Substitutions in a minibinder against a STAS/SEC14 domain protein

We start with a helical minibinder of 76 residues, lying with its first and third helices against a STAS/SEC14 domain-containing protein from Bacillota.

The target: MATTHGTFTMTLDSTKKVMIAFAEGLFDMDQGNAFCKAFMESARKASAYKDYSLIIDVKGVRPTSPEVQQALGQAMALYASKDFTFKKRFMTKLASAITQSQVVRLSKNVPGFSDCVTFVDTKEEALSKI

The starting design: SRREAERAQVEEVLRLGRDEMRSKGLSDAFIDKVIDDHYAEFDNKEFDNDAELNAFLDYAVFKMKQLIIKKERENQ

Predicted starting complex, target first:
């Protein structure tokens, strides 16, 4: 039986020239902070190549509290940050439509997010557009 | 009007919430009560800015998510 605590992985795929930041499960603040720290480290490495695209695959992420939901704005600032170099940037919609409505509203407060990050339904859709 | 635009945003969030609650097996009667309560709360509040409206919407979303998570656990 799986009440699945949040997990994440960062993958650099040199064949496809893509960084995939994957997360799923029930996230608390400690897991969110660990994700953002791992993201920054991986994005720095990917940026050195200059030709990578970014896929944020968070379809299965379930924020567990209002505080975690508010911290997503900080994560989205990382996804949109010009400190990292990516050709194209994609973020999967979250599976919960009401949570996705919160993400969209939060993204409006993240400078530049809508200009450089494209929402997609799946990782596969993002891969097809690279 | 601004109030009409605010109500439209509330309606969209509650519509998505109704669909999601129904998809998890919450009954229409229970969902109707939840939705009606949120509309009553909206009718009793005035928002000075978008941040206050967004806080109201976030509150409604988290209440509905709590009900959804509870139902999911009951279904397991």
């Amino acid at each position: 039986m799986a009440t699945t605590h949040g997990t994440f992985t960062m993958t650099l795929d040199s064949t496809k020239k893509v960084m995939i930041a994957f997360a799923e499960g029930l996230f608390d603040m400690d897991q969110g902070n660990a994700f953002c720290k791992a993201f920054m480290e991986s994005a720095r490495k990917a940026s050195a190549y200059k030709d990578y695209s970014l896929i944020i695959d968070v379809k299965g992420v379930r924020p567990t509290s209002p505080e975690v939901q508010q911290a997503l704005g900080q994560a989205m600032a990382l996804y949109a940050s010009k400190d990292f170099t990516f050709k194209k940037r994609f973020m999967t919609k979250l599976a919960s439509a009401i949570t996705q409505s919160q993400v969209v509203r939060l993204s409006k407060n993240v400078p530049g997010f809508s200009d450089c990050v494209t929402f997609v339904d799946t990782k596969e859709e993002a891969l097809s557009k690279i | 009007s601004r109030r009409e635009a605010e109500r439209a945003q509330v309606e969209e969030v509650l519509r998505l919430g109704r669909d999601e609650m129904r998809s998890k097996g919450l009954s229409d009667a229970f969902i109707d009560k939840v939705i009606d309560d949120h509309y009553a709360e909206f009718d009793n509040k005035e928002f000075d800015n978008d941040a206050e409206l967004n806080a109201f919407l976030d509150y409604a979303v988290f209440k509905m998510k709590q009900l959804i998570i509870k139902k999911e656990r009951e279904n397991q």

The binder's first helix meets the target's Ser96 to Ile98, while its third runs across the target's Ile98 to Arg105 and reaches Arg62, Ser65 and Pro66. Every structure and every effect on binding here comes from a prediction, with nothing measured.

1. We begin by changing glutamate 20 to phenylalanine. The glutamate hydrogen-bonds to the target's Ser96 and the backbone of Ala97 and Ile98. The calculation strongly disfavors this candidate and yields no reliable complex. Carboxylates suit the exposed backbone NH groups at the start of a helix, and phenylalanine presumably leaves them unsatisfied.

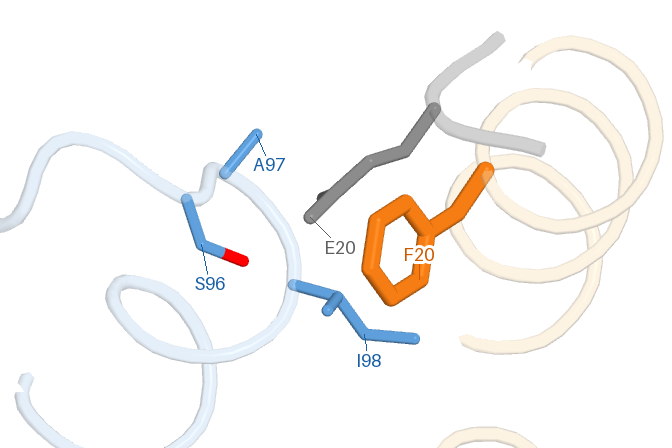
Glutamate 20 to phenylalanine beside the target's Ser96, Ala97 and Ile98, with the old side chain gray, the new one orange and target residues blue. These views use one predicted model apiece and draw its polar contacts as dashes; only those that persist from model to model count as bonds in the text.

2. Leucine 57, resting on the target's Arg105, goes to tyrosine. This is a poorer predicted binder. The tyrosine hydrogen-bonds to the target's Ser101, but the binder's Asp58 loses its salt bridge to Arg105 and its Lys65 no longer bonds to Thr99. The ring may disturb more than it adds.

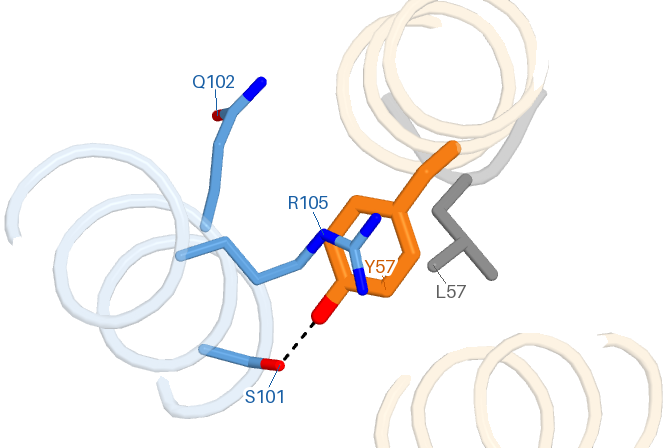
Leucine 57 to tyrosine, with the target's Ser101, Gln102 and Arg105.

3. Next come aspartate 58 to glutamate and isoleucine 69 to valine. The aspartate bonds to the target's Gln102 and Arg105; the isoleucine grazes its Arg62. The pair is predicted to be very damaging, and the placement becomes uncertain. Glutamate keeps the charge, so length may matter, though either substitution could be responsible.

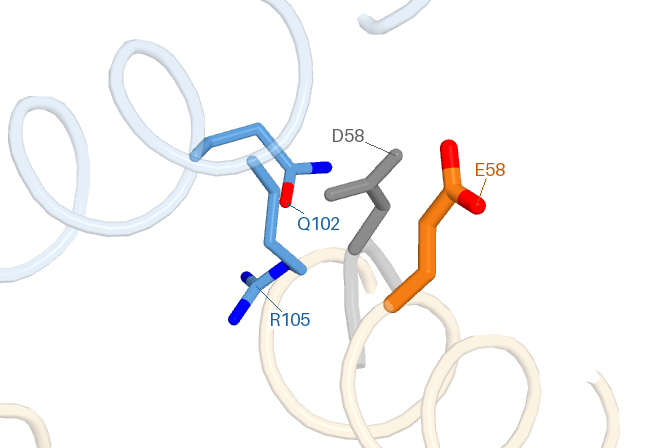
Aspartate 58 to glutamate, with the target's Gln102 and Arg105.

4. Glutamate 72 forms a salt bridge with the target's Arg62, and we change it to tyrosine. The modelled interaction gets much weaker, with no dependable pose. Losing the charge pair is the likely cause.

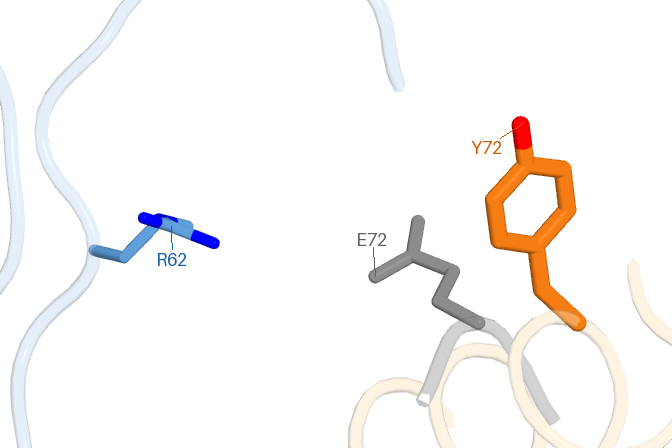
Glutamate 72 to tyrosine, with the target's Arg62.

5. Now take valine 13 to leucine. The valine only brushes the target's Ile98, Ser101 and Arg105. The candidate is predicted to bind better and becomes the best design so far. Leucine reaches Ile98, as the binder's Met64 now does, although its Leu16 and Lys65 lose contacts. The extra carbon probably helps bury that hydrophobic target side chain.

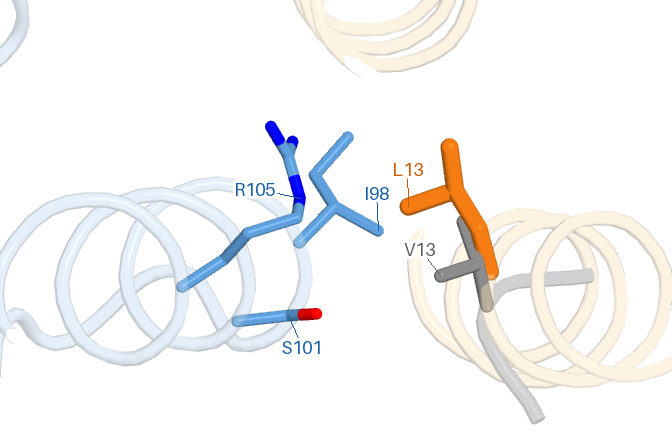
Valine 13 to leucine, with the target's Ile98, Ser101 and Arg105.

6. With Leu13 in place, we try asparagine 54 to valine and methionine 64 to leucine. The old residues lie against the target's Arg105 and Ile98, respectively. The calculation heavily disfavors the pair and cannot place the binder reliably. Valine's modest helix propensity or leucine's shorter reach could be the reason.

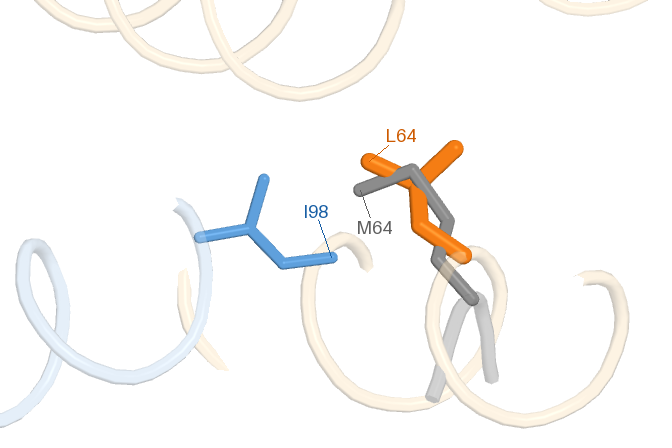
Methionine 64 to leucine, with the target's Ile98.

7. This candidate combines leucine 16 to threonine with aspartate 58 to asparagine. The leucine skims the target around Ala97; the aspartate bonds to its Gln69 backbone, Gln102 and Arg105. Predicted binding is far worse, and no convincing complex emerges. Neutral asparagine cannot form the salt bridge, but threonine may contribute too.

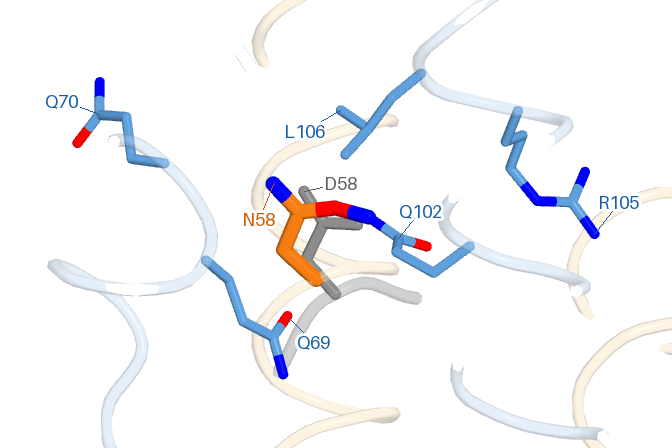
Aspartate 58 to asparagine, with the target's Gln69, Gln102 and Arg105.

8. We return to glutamate 20 to phenylalanine, now alongside Leu13. The glutamate still bonds to the target's Ser96 to Ile98. The substitution is again predicted to be very damaging, leaving the pose unresolved. Extra packing nearby apparently cannot replace those hydrogen bonds.

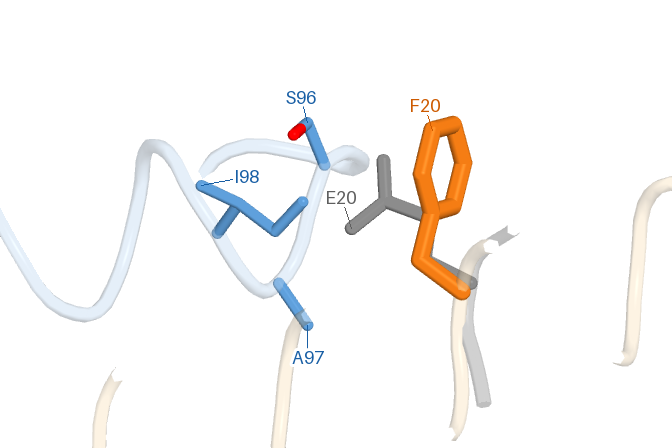
Glutamate 20 to phenylalanine, with the target's Ser96, Ala97 and Ile98.

9. Here we pair glutamate 20 to tyrosine with phenylalanine 62 to tyrosine. The glutamate holds that same target segment, and the phenylalanine covers the target's Ser65, Pro66 and Gln69. We get a much poorer predicted binder without a trustworthy pose. A hydroxyl probably cannot stand in for the carboxylate, and we learn little about position 62.

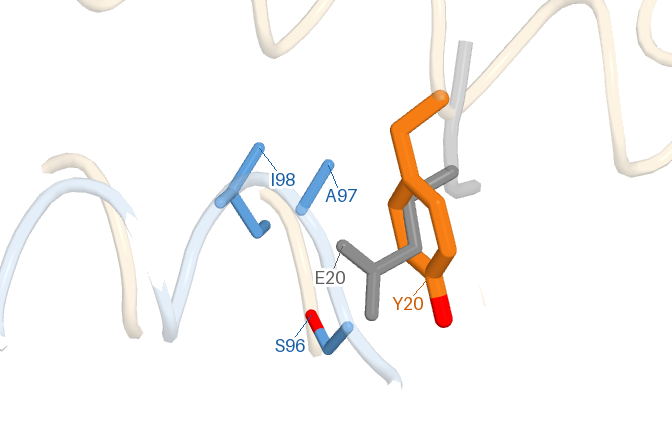
Glutamate 20 to tyrosine, with the target's Ser96, Ala97 and Ile98.

10. Leucine 13 goes to glutamate, and glutamate 20 to methionine. Both old residues touch the target's Ile98, the glutamate also bonding to its backbone. The modelled interaction weakens sharply, and the pose is uncertain. Plausibly both hurt, one putting charge against a hydrophobic surface and the other removing hydrogen bonds.

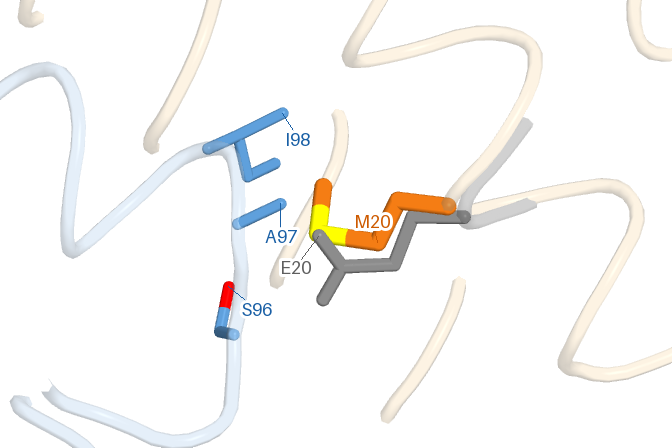
Glutamate 20 to methionine, laid onto the earlier design's pose, with the target's Ser96, Ala97 and Ile98.

11. Now we make aspartate 58 to glutamate alone. The aspartate links the target's Gln69, Gln102 and Arg105. The calculation strongly disfavors the substitution. Glutamate merely leans on Gln102, without the hydrogen bonds or salt bridge, and the binder's Met64 slips off Ile98. One extra methylene seems to put the carboxylate out of position.

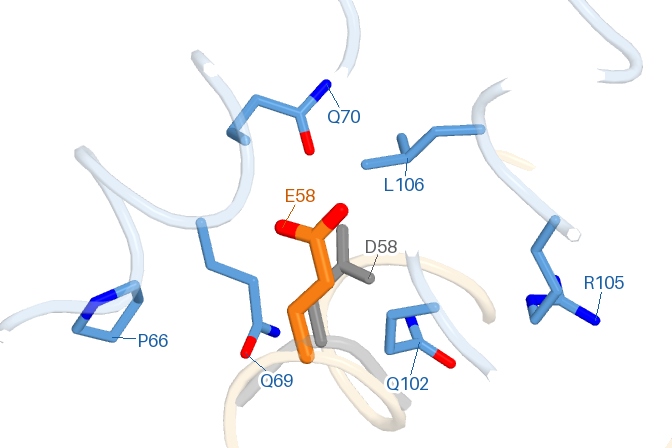
Aspartate 58 to glutamate, with the target's Gln69, Gln102 and Arg105.

12. Next are phenylalanine 30 to glutamate and valine 61 to isoleucine. The phenylalanine, in the second helix, has no lasting target contact; the valine sits on the target's Ile98 and Gln102. The pair is predicted to be advantageous, and we carry both forward. Isoleucine keeps those partners, the binder's Leu16 regains the target's Ala97, and its Lys65 bonds to Thr99 and the Pro63 backbone. Fuller packing could explain the gain, though Glu30, still away from the target, might act indirectly.

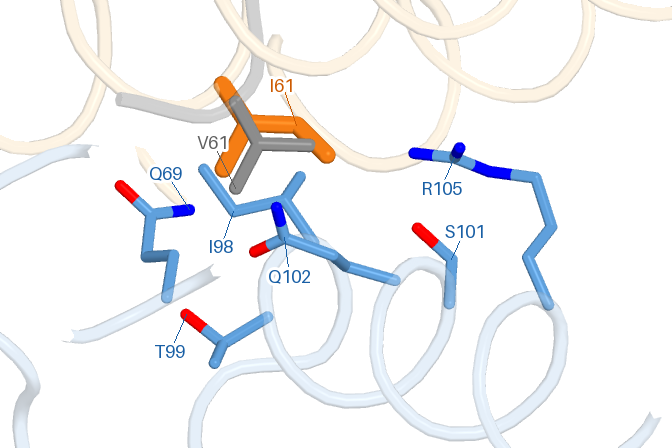
Valine 61 to isoleucine, with the target's Ile98 and Gln102.

13. We now combine phenylalanine 62 to tyrosine with lysine 65 to leucine. The phenylalanine lies on the target's Ser65 and Pro66; the lysine touches its Ile98 and bonds to Pro63 and Thr99. The modelled interaction gets stronger, making this the best design so far. Tyrosine keeps the ring's contacts, while leucine gives up the hydrogen bonds and stays on Ile98. A nonpolar neighbor may suit Ile98 better, but we cannot divide the credit.

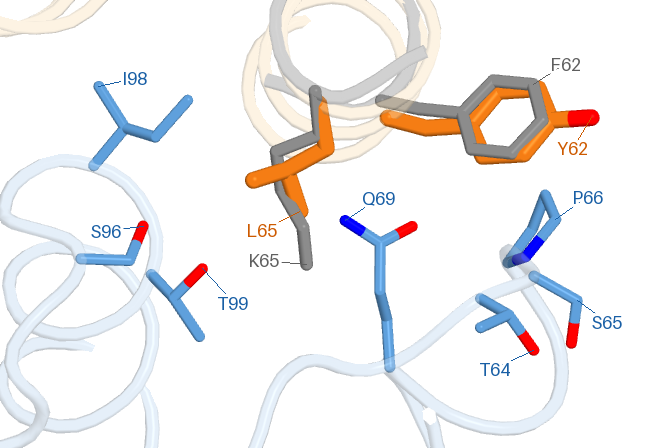
Lysine 65 to leucine and phenylalanine 62 to tyrosine, with the target's Ser65, Pro66, Ile98 and Thr99.

14. Aspartate 58 goes to histidine, and isoleucine 61 to leucine. The aspartate bonds to the target's Gln69, Gln70, Gln102 and Arg105; the isoleucine meets its Ile98 and Gln102. This candidate is predicted to bind far worse. Both new residues touch more of the target, and histidine hydrogen-bonds to Gln70 and Arg105, yet the salt bridge is gone. Broader contact apparently does not compensate, although leucine may share the blame.

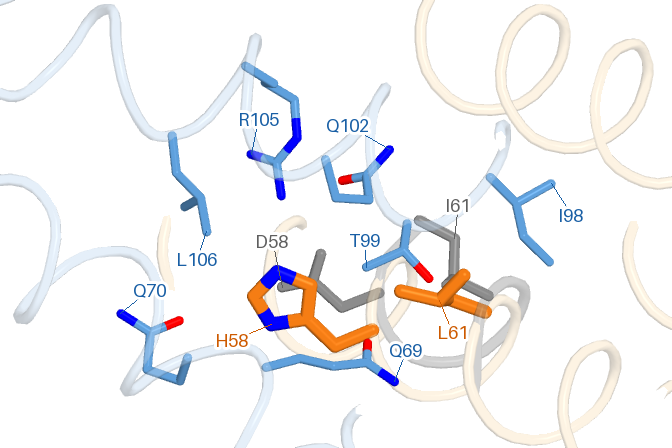
Aspartate 58 to histidine and isoleucine 61 to leucine, with the target's Gln70, Ile98, Gln102 and Arg105.

15. Consider leucine 16 to phenylalanine with isoleucine 68 to leucine. Both old residues are marginal contacts, near the target's Ala97 and Arg62 respectively, and both graze Ile98. The result is a far poorer predicted binder. Phenylalanine settles on the target's Ala97 and Ser101, and Leu68 stays peripheral. These contacts do not explain the loss.

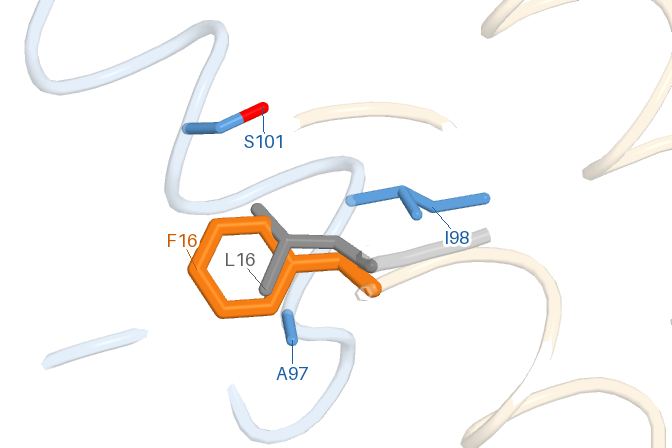
Leucine 16 to phenylalanine, with the target's Ala97, Ile98 and Ser101.

16. At the binder's tail, glutamine 76, which scarcely reaches the target's Met1 and Thr4, becomes tyrosine. This is predicted to be tolerated, with essentially no change, so glutamine stays. Tyrosine touches the target's Ala2, but contact between chain ends probably adds little.

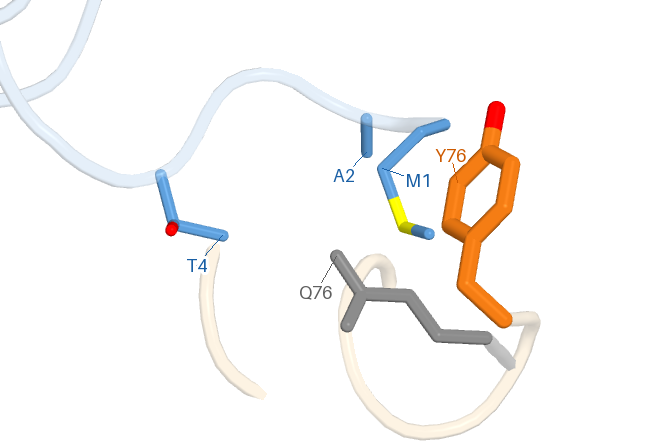
Glutamine 76 to tyrosine, with the target's Met1, Ala2 and Thr4.

17. We try asparagine 54 to leucine and return tyrosine 62 to phenylalanine. The asparagine touches the target's Arg105, the tyrosine its Ser65 and Pro66. The calculation disfavors this candidate. Both replacements keep the same partners, so the contacts offer no clear reason; either position may prefer its polar group.

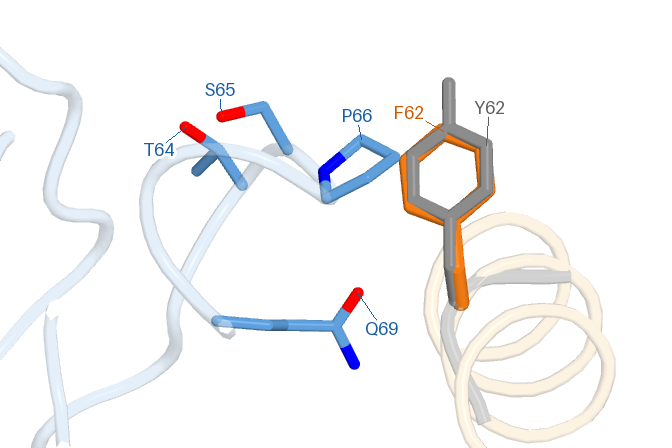
Tyrosine 62 to phenylalanine, with the target's Ser65 and Pro66.

18. Asparagine 54, beside the target's Arg105, now goes to aspartate, together with glutamine 66 to glutamate, a position without stable target contact. Predicted binding is about the same, and neither is kept. Asp54 forms a salt bridge with Arg105, perhaps adding little because the binder's Asp58 already pairs with it.

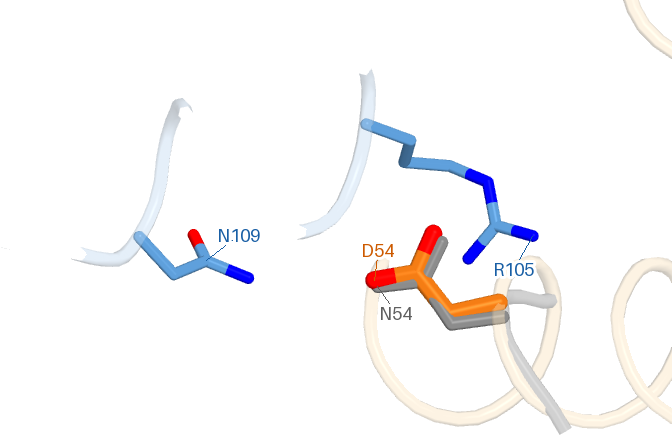
Asparagine 54 to aspartate, with the target's Arg105 and Asn109.

19. Here we make leucine 16 to tyrosine and glycine 17 to leucine. Both old residues lightly touch the target around Ile98. The pair is predicted to be severely damaging, and no reliable pose remains. The added bulk may crowd the place where the binder's Glu20 meets the target backbone.

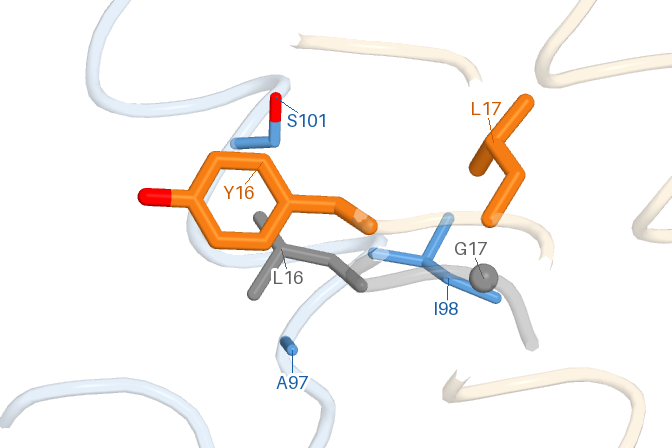
Leucine 16 to tyrosine and glycine 17 to leucine, with the target's Ala97, Ile98 and Ser101.

The best design overall is candidate 13, carrying Leu13, Glu30, Ile61, Tyr62 and Leu65. It is predicted to bind far better than the start, with a confidently modelled interface.

Its sequence: SRREAERAQVEELLRLGRDEMRSKGLSDAEIDKVIDDHYAEFDNKEFDNDAELNAFLDYAIYKMLQLIIKKERENQ

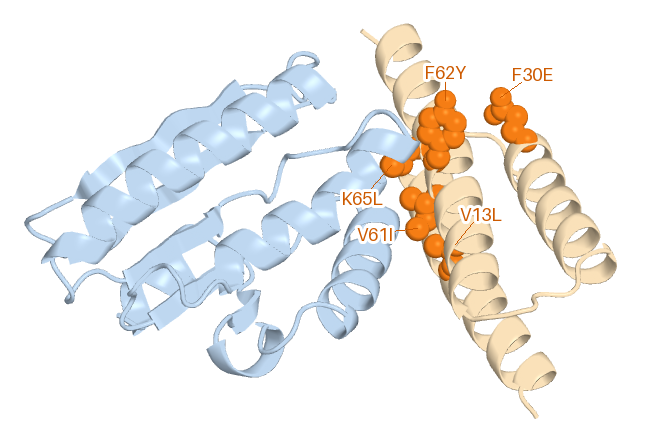
The final complex, with the target pale blue, the binder pale orange and side chains that differ from the start as orange spheres.

So what does this target want? The predictions favor surrounding its Ile98 with medium-sized hydrophobic side chains, here the binder's Leu13, Ile61, Met64 and Leu65. Around that cluster they favor three acidic binder residues: Glu20 for the target's Ser96 and adjoining backbone, the short Asp58 for its Arg105 and nearby glutamines, and Glu72 for its Arg62. The binder's Tyr62 supplies a ring over the target's Ser65 and Pro66, and its Leu57 rests against Arg105.

The predictions argue against removing those carboxylates, lengthening Asp58 or putting tyrosine at binder position 57. Bulk at binder positions 16 and 17 also looks risky, though it appears only in paired substitutions. Added contacts alone do not make a better predicted binder, especially when they cost an existing salt bridge.